The starting design is a 63-residue minibinder with three helices and a short strand, modelled against an HK97 gp10 family phage protein from Sphingomonadaceae.

Target sequence: MARIRGAKEHAARLRRLTSPEAANVLTQALFTVGQNVQTDAQTSITTGAVSGNSHKPSAPGTPPNNDSGTLANNIETIIAGPLHVQVTSNAPYAAIQEFGGTINHPGGTAYFIGDGGLAVFVPDSSILSTYLPRTKPHTITLPERPYMRPAVAKNRKPGIELVRKAVNKLLSGTK

Starting design: MKEKEEIIEKLINEEGLMEIVEKLIEEQLDKYDQKEPAPKKTMEMNLGEDLKKFIEKLIKLLE

Here is the predicted structure of the unmutated complex.
Amino acid sequence: MARIRGAKEHAARLRRLTSPEAANVLTQALFTVGQNVQTDAQTSITTGAVSGNSHKPSAPGTPPNNDSGTLANNIETIIAGPLHVQVTSNAPYAAIQEFGGTINHPGGTAYFIGDGGLAVFVPDSSILSTYLPRTKPHTITLPERPYMRPAVAKNRKPGIELVRKAVNKLLSGTK
Amino acid sequence: MKEKEEIIEKLINEEGLMEIVEKLIEEQLDKYDQKEPAPKKTMEMNLGEDLKKFIEKLIKLLE
Repeated sequence: MARIRGAKEHAARLRRLTSPEAANVLTQALFTVGQNVQTDAQTSITTGAVSGNSHKPSAPGTPPNNDSGTLANNIETIIAGPLHVQVTSNAPYAAIQEFGGTINHPGGTAYFIGDGGLAVFVPDSSILSTYLPRTKPHTITLPERPYMRPAVAKNRKPGIELVRKAVNKLLSGTK
Repeated sequence: MKEKEEIIEKLINEEGLMEIVEKLIEEQLDKYDQKEPAPKKTMEMNLGEDLKKFIEKLIKLLE
């Protein structure tokens, strides 16, 4: 026996939150939050807030697909299940761009030593690459260049407010 | 015993329930900021079983 005043009314209100309809409403609210995070992350990338994608030629062993277009185009928001939303950055090296880290490059790039003692790298498509020495395995350390964490931080309060509005609507029984 | 009733009354009203939902969301978002054990490429918000179990528990205490 409940000793709380209005226990039947409270239980009925709480049951609305466990209904399949409520799960759909709350999932859509979470999805909207995820879409806002995705949009802000993509905007940050395309406006140059993630500097370093200047299209300069880079030394062999730099991360592939460091193009801002590839990074932005591979962010997606999905519904992974009831009450479960994911924003995923699927570009190669997406996590390394966000958090930084060390990459082990296997080597194998053909080169010769040019004037001034500087290496000149030769693509594998060149017949000359067959006759040249190749780089050894080595490591590359990259600084972090976050795009998702700032988008999440920006959307933390507005996202909670979106979910709050959805919960309040469900609890008020305006369906 | 009165303390348990006061806690239940706080949790079942609209603001108390919303505080629990906010806490669950913030815990999910805080996990994303962690660099270890491995850098993550997915930010997720999963309220699924935790919210449902919490609400069902409250209903049982009321009934």

The binder's first and third helices sit against the target's N-terminal segment, and its second helix follows the target's C-terminal helices. Its strand pairs with the target strand running from His84 to Ser89. All structures and binding effects here are computed, not measured, and may be mistaken. Each mutant is built on the current lead and compared with it, beginning with this design.

The mutant E5F, K41R, I55K is predicted to bind far worse. No reliable pose emerges, so only the old contacts offer clues. Binder Glu5 lies against target Arg3 and Ile4, Lys41 pairs its backbone with target Ser89, and Ile55 packs against target Leu14 and Thr18. A charge in that last, largely nonpolar contact is a plausible cause, though the substitutions cannot be separated.

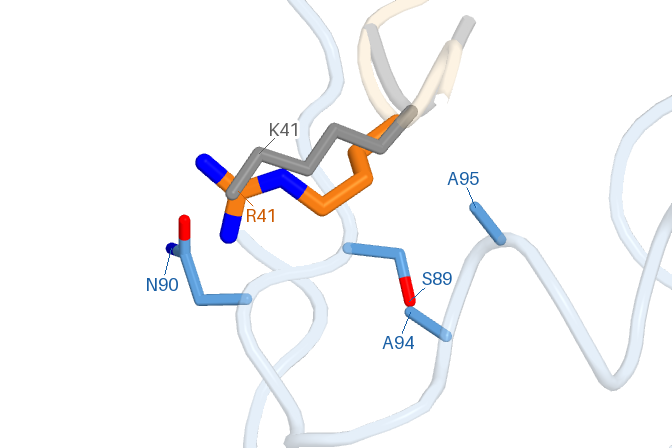
K41R near target Ser89, Asn90, Ala94 and Ala95, with the old side chain gray, the new one orange and target residues blue. In every panel, a dashed line is a polar contact in that particular model; the text goes by what most predictions agree on, which may be fewer bonds.

With E5D, M43F and M45I, predicted binding is essentially unchanged. Binder Asp5 trades contact with target Ile4 for a salt bridge to Arg3. On the binder strand, Phe43 meets target Val37, Val87 and Val152 just as methionine does, while Ile45 keeps target Leu30 but loses Val33. Both retain their backbone pairing, suggesting room for different hydrophobic shapes. The starting design remains the lead.

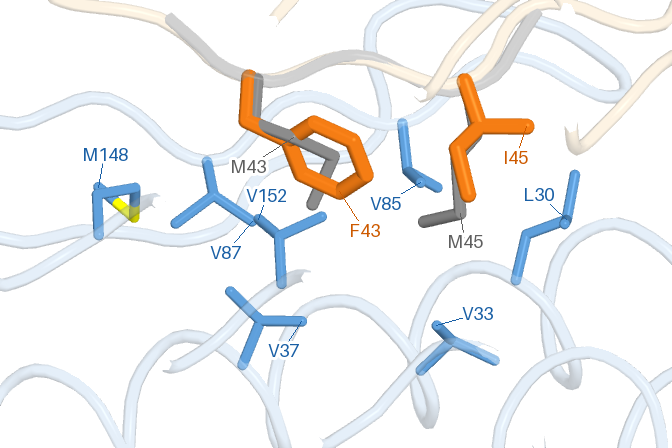
M43F and M45I among target Leu30, Val33, Val37, Val85, Val87 and Val152.

Combining E9D, L17V and V21N is predicted to destabilize the complex severely, leaving no dependable pose. In the lead, binder Glu9 touches target Ile4, binder Leu17 meets target Leu14 and Leu171, and binder Val21 rests on target Val167. Shortening one hydrophobic side chain and making its helical neighbor polar probably weakens this patch.

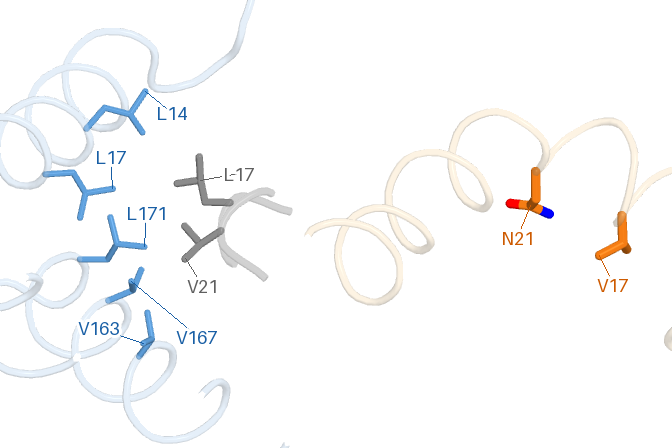
L17V and V21N, laid onto the earlier pose, near target Leu14, Leu17, Val163, Val167 and Leu171.

The pair L17Y and L51Y is predicted to bind worse. Binder Tyr17 keeps target Leu171 but loses Leu14, and binder Glu14 also leaves Leu171. Tyr51, in the third helix, replaces a leucine that only grazes the target; it packs against target Leu17 and Leu26 and hydrogen-bonds to the former's backbone. These additions bring no net benefit, perhaps because the rings fit poorly among aliphatic side chains.

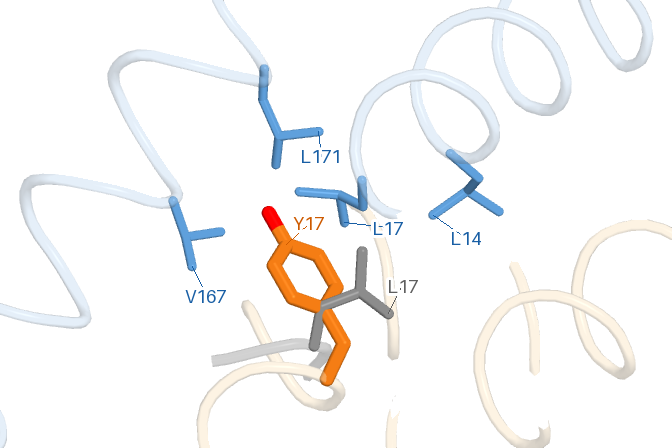
L17Y beside target Leu14, Leu17, Val167 and Leu171.

Q34T with N46K leaves predicted binding about the same, and the lead stays. Binder residue 34 only brushes target Phe99 in either form, and Lys46 rests on target His84 as asparagine does. Although binder Met18 loses target Val163, both substituted positions appear fairly permissive.

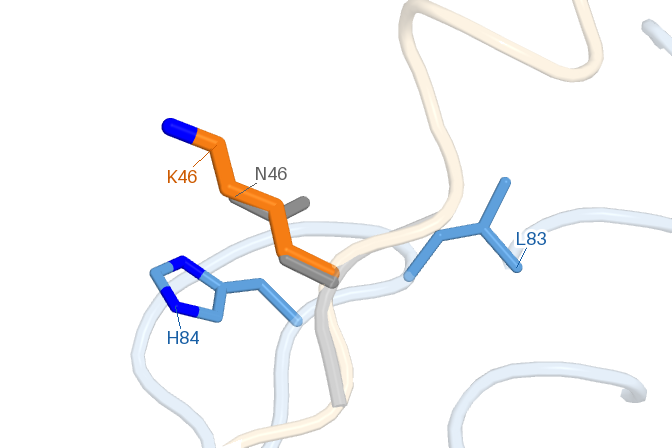
N46K next to target Leu83 and His84.

For N46R plus I55F, predicted binding is sharply reduced. The model finds no convincing pose. Since binder position 46 accepts lysine beside target His84, suspicion falls more on Phe55, which may be too bulky for isoleucine's place against target Leu14 and Thr18. Both mutants that replace Ile55 lose the pose, although neither tests it alone.

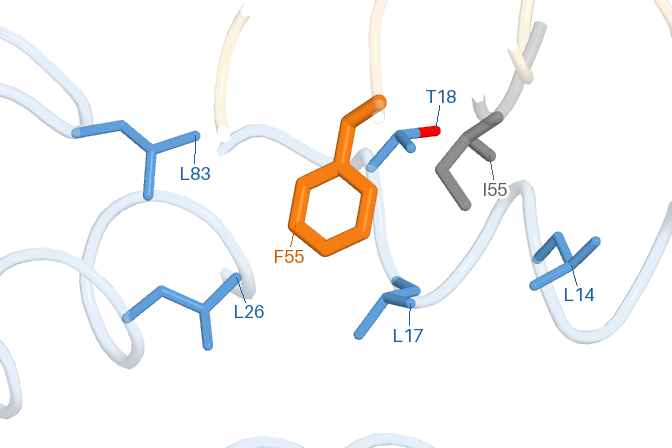
I55F with target Leu14, Leu17, Thr18, Leu26 and Leu83.

The mutant carrying L17Y, M45L and L62R is predicted to bind more weakly. Binder Leu45 preserves methionine's contacts with target Leu30, Val33 and Val85. Binder Tyr17 now lies against target Leu17 and Val167 instead of Leu14 and Leu171. Binder Leu62 nestles among target Ile4, Ala7, His10 and Ala11, whereas arginine keeps only Ala7, and the binder's first helix loosens from target Ile4. Positions 17 and 62 therefore look the likelier culprits.

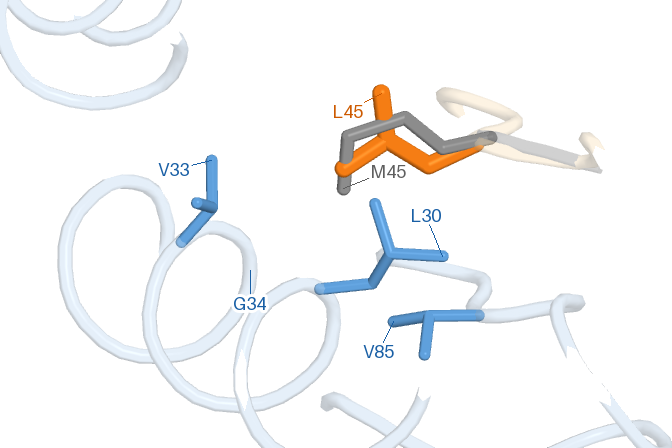
M45L facing target Leu30, Val33, Gly34 and Val85.

Together, E14P, D33L and E36G are predicted to bind better, and this mutant becomes the current lead. Binder Pro14 keeps the contact with target Leu171, and position 36 has no lasting target contact before or after. The clearest change is at the end of the second helix, where Leu33 gives up aspartate's salt bridge to target Arg156 and packs against Arg149, Val152 and Ala153. Covering this nonpolar surface may be worth more than the charge pair, especially as binder Glu26 and Asp30 both engage Arg156 in the new lead. The gain still belongs to the three substitutions jointly.

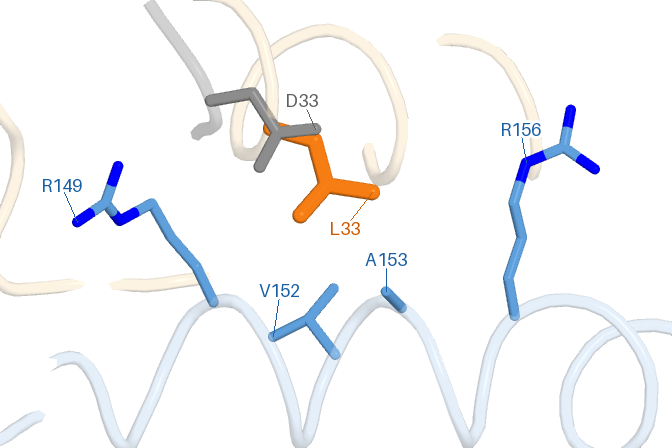
D33L beside target Arg149, Val152, Ala153 and Arg156.

Predicted binding holds steady with I8L, M18I and M45I, so none is kept. Binder Leu8 still touches target Ile4, and Ile18 still meets target Arg164, Val167 and Asn168. Ile45 loses side-chain contact with target Val33 and Val85 but retains Leu30 and its backbone pairing. Modest hydrophobic exchanges again seem tolerated.

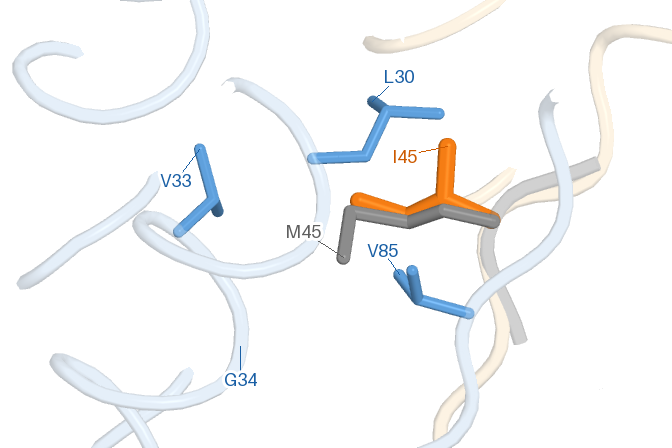
M45I near target Leu30, Val33, Gly34 and Val85.

E26D, D30G and L62R together reduce predicted binding. Binder Asp26 maintains the salt bridge to target Arg156, but Gly30 forfeits its own and may also make the helix less stable. Arg62 reaches target Ala7 and Ala11 without Ile4 or His10, and the binder's first helix again slips off Ile4. The repetition suggests that arginine is a poor substitute in this hydrophobic site, though losing Asp30 may contribute.

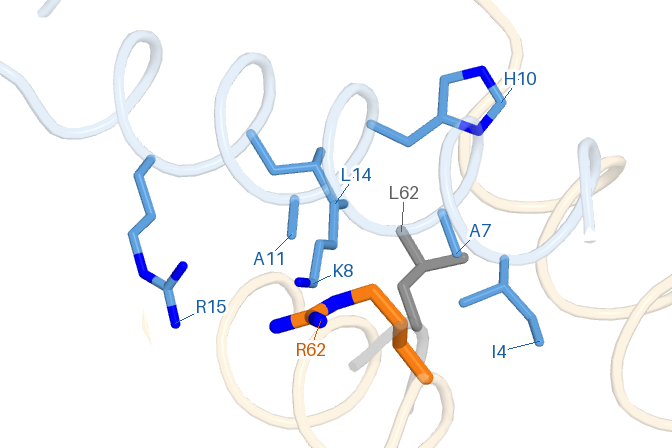
L62R among target Ile4, Ala7, Lys8, His10, Ala11, Leu14 and Arg15.

The combination M43F, L47I, I59L is predicted to stabilize the complex and takes over as the current lead. Binder Phe43 retains target Val37, Val87 and Val152, and Leu59 retains target Ala11, Leu14 and Arg15. Ile47 keeps its backbone bond to target Leu83 while losing side-chain contact with Leu30 and Leu83. Elsewhere, binder Leu17 gains target Arg13 and Leu17, and binder Ile25 regains Val163, but binder Glu63 loses its salt bridge to Arg15. These contacts do not clearly explain the improvement, and M43F has already appeared in a neutral mutant.

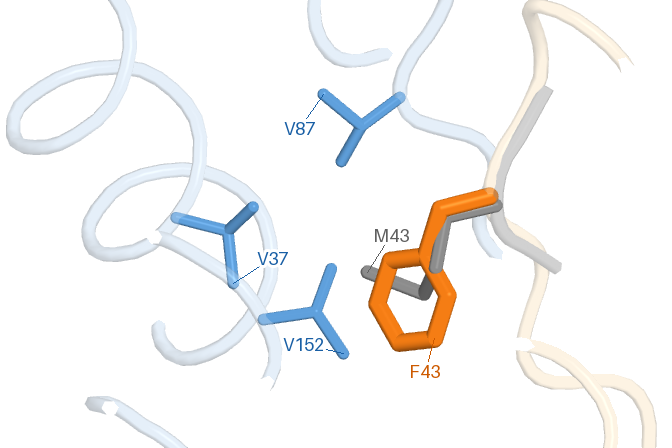
M43F against target Val37, Val87 and Val152.

With Y32W and L51M, the binder is predicted to bind worse. Trp32 covers the same target residues as tyrosine, Met148, Arg149 and Val152, but neighboring binder Leu33 loses Arg149, possibly through crowding. Met51 makes fuller contact with target Leu17 and Leu26 than leucine does. As with tyrosine at this position, the extra contact comes without an overall gain.

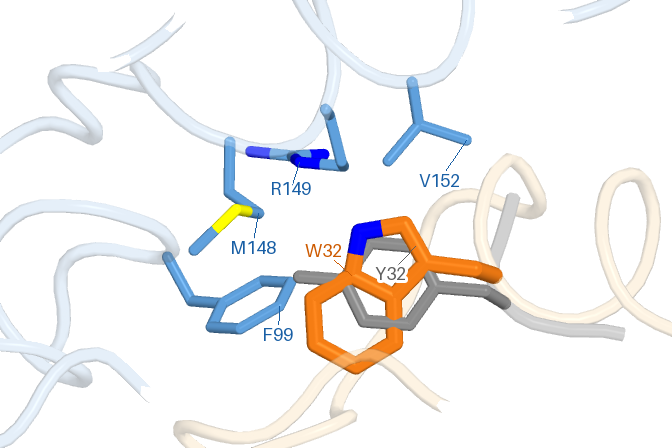
Y32W near target Phe99, Met148, Arg149 and Val152.

The set E26L, E44Y, M45R is predicted to bind far more weakly. The pose shifts, and binder Arg45 pairs its backbone with target Val87 instead of Val85, abandoning methionine's packing on Leu30, Val33 and Val85. Tyr44 loses glutamate's hydrogen bonds to target His84 and Gln86, and binder Leu26 cannot form the salt bridge to Arg156. The strand appears to slide out of register, plausibly to avoid burying a charge at a position that accepts methionine or isoleucine.

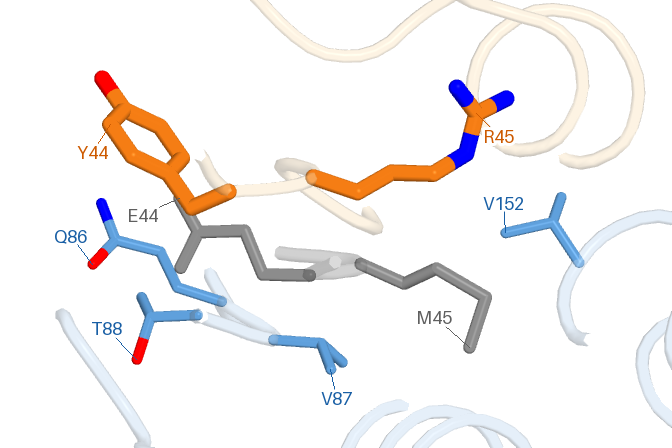
M45R and E44Y with target Gln86, Val87, Thr88 and Val152, the old binder laid onto the new pose.

A large drop in predicted binding follows N46E, L61M and L62S. Binder Glu46 still rests on target His84, and position 61 loses only a glancing contact with target Ala2. Ser62, however, has no lasting hold where leucine packs against target Ile4, His10 and Ala11. Leaving that site empty is the most likely explanation, consistent with both Arg62 mutants.

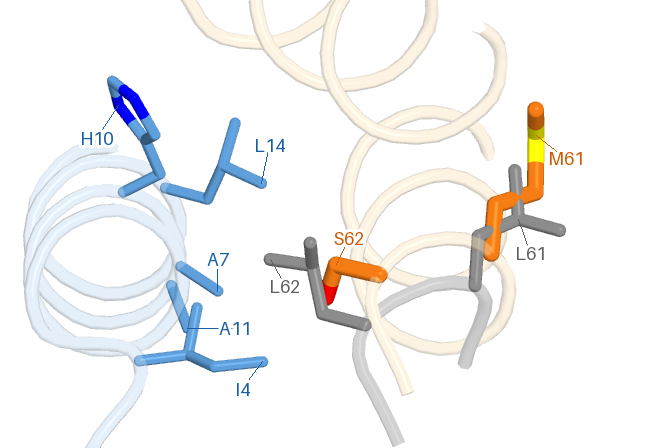
L62S and L61M near target Ile4, Ala7, His10, Ala11 and Leu14.

E9P with E44R is predicted to destabilize the complex. Binder Pro9 loses target Ile4 and may distort the first helix. Arg44 gives up the hydrogen bonds to target His84 and Gln86 and lies against Thr88 in a shifted pose, while binder Val21 leaves target Val167. Both mutants that replace Glu44 move the binder, hinting that its hydrogen bonds help position the strand.

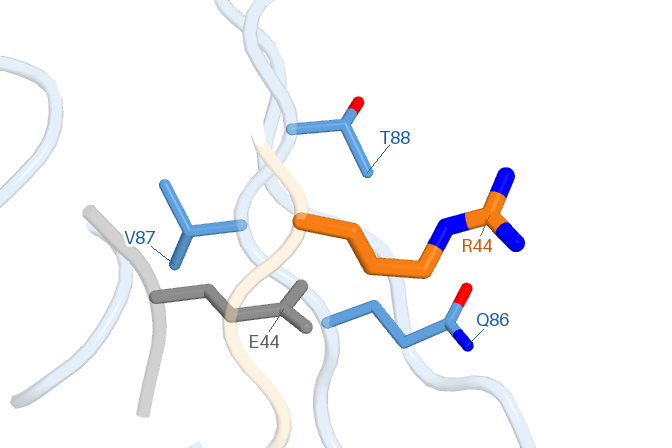
E44R by target Gln86, Val87 and Thr88, with the old binder laid onto the new pose.

The mutant V21H, L61E is predicted to bind more tightly and becomes the current lead. Binder His21 keeps valine's contact with target Val167 and also reaches Leu26, while binder Ile25 gains target Ile160. Glu61 has no persistent target contact and may simply suit an exposed position. Histidine's ring could span a gap that neither valine nor asparagine fills, although its contribution is not isolated.

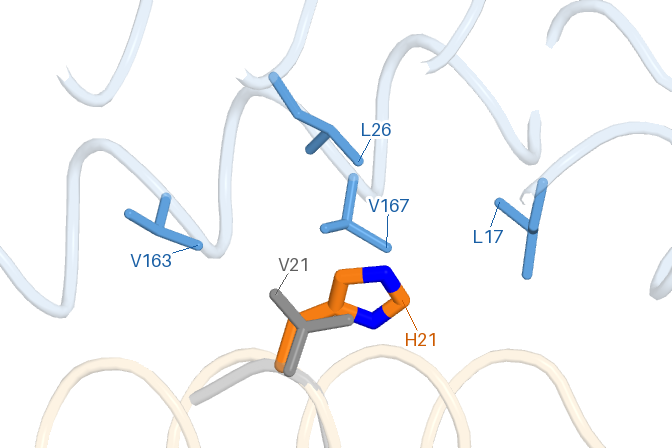
V21H among target Leu17, Leu26, Val163 and Val167.

This lead is the best design overall, carrying E14P, V21H, D33L, E36G, M43F, L47I, I59L and L61E. It is predicted to bind far better than the start, with a confidently modelled interface.

Final design: MKEKEEIIEKLINPEGLMEIHEKLIEEQLDKYLQKGPAPKKTFEMNIGEDLKKFIEKLLKELE

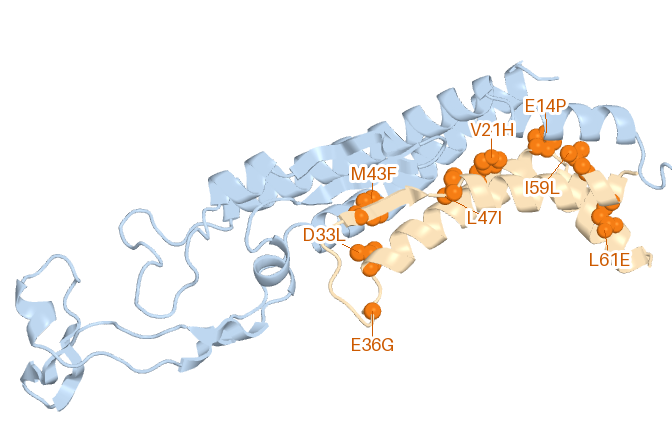
The whole final complex, with the target pale blue, the binder pale orange and side chains that differ from the start as orange spheres.

The predictions favor a binder strand held in register along target Leu83 to Ser89. Binder positions 43 and 45 should be hydrophobic, facing target Val37, Val87 and Val152, and Leu30 and Val33, respectively. Between them, glutamate at 44 supplies hydrogen bonds to target His84 and Gln86.

Along the binder's second helix, they favor leucine at 17 against target Leu14 and Leu171, histidine at 21 reaching target Leu26 and Val167, and tyrosine at 32 with leucine at 33 over target Arg149 and Val152. Acids at binder positions 15 and 22 pair with target Arg164, and those at 26 and 30 with Arg156. The third helix does best with aliphatic side chains, Ile55, Leu59 and Leu62, against the target's N-terminal segment.

The substitutions to avoid, all judged from combined mutants, are charged or small polar residues at binder position 62, lysine or phenylalanine at 55, arginine at 45, and replacements for Glu44 or Leu17. Larger side chains at binder positions 32 and 51 bring no predicted benefit, nor does removing the acids that face target Arg156 from positions 26 and 30.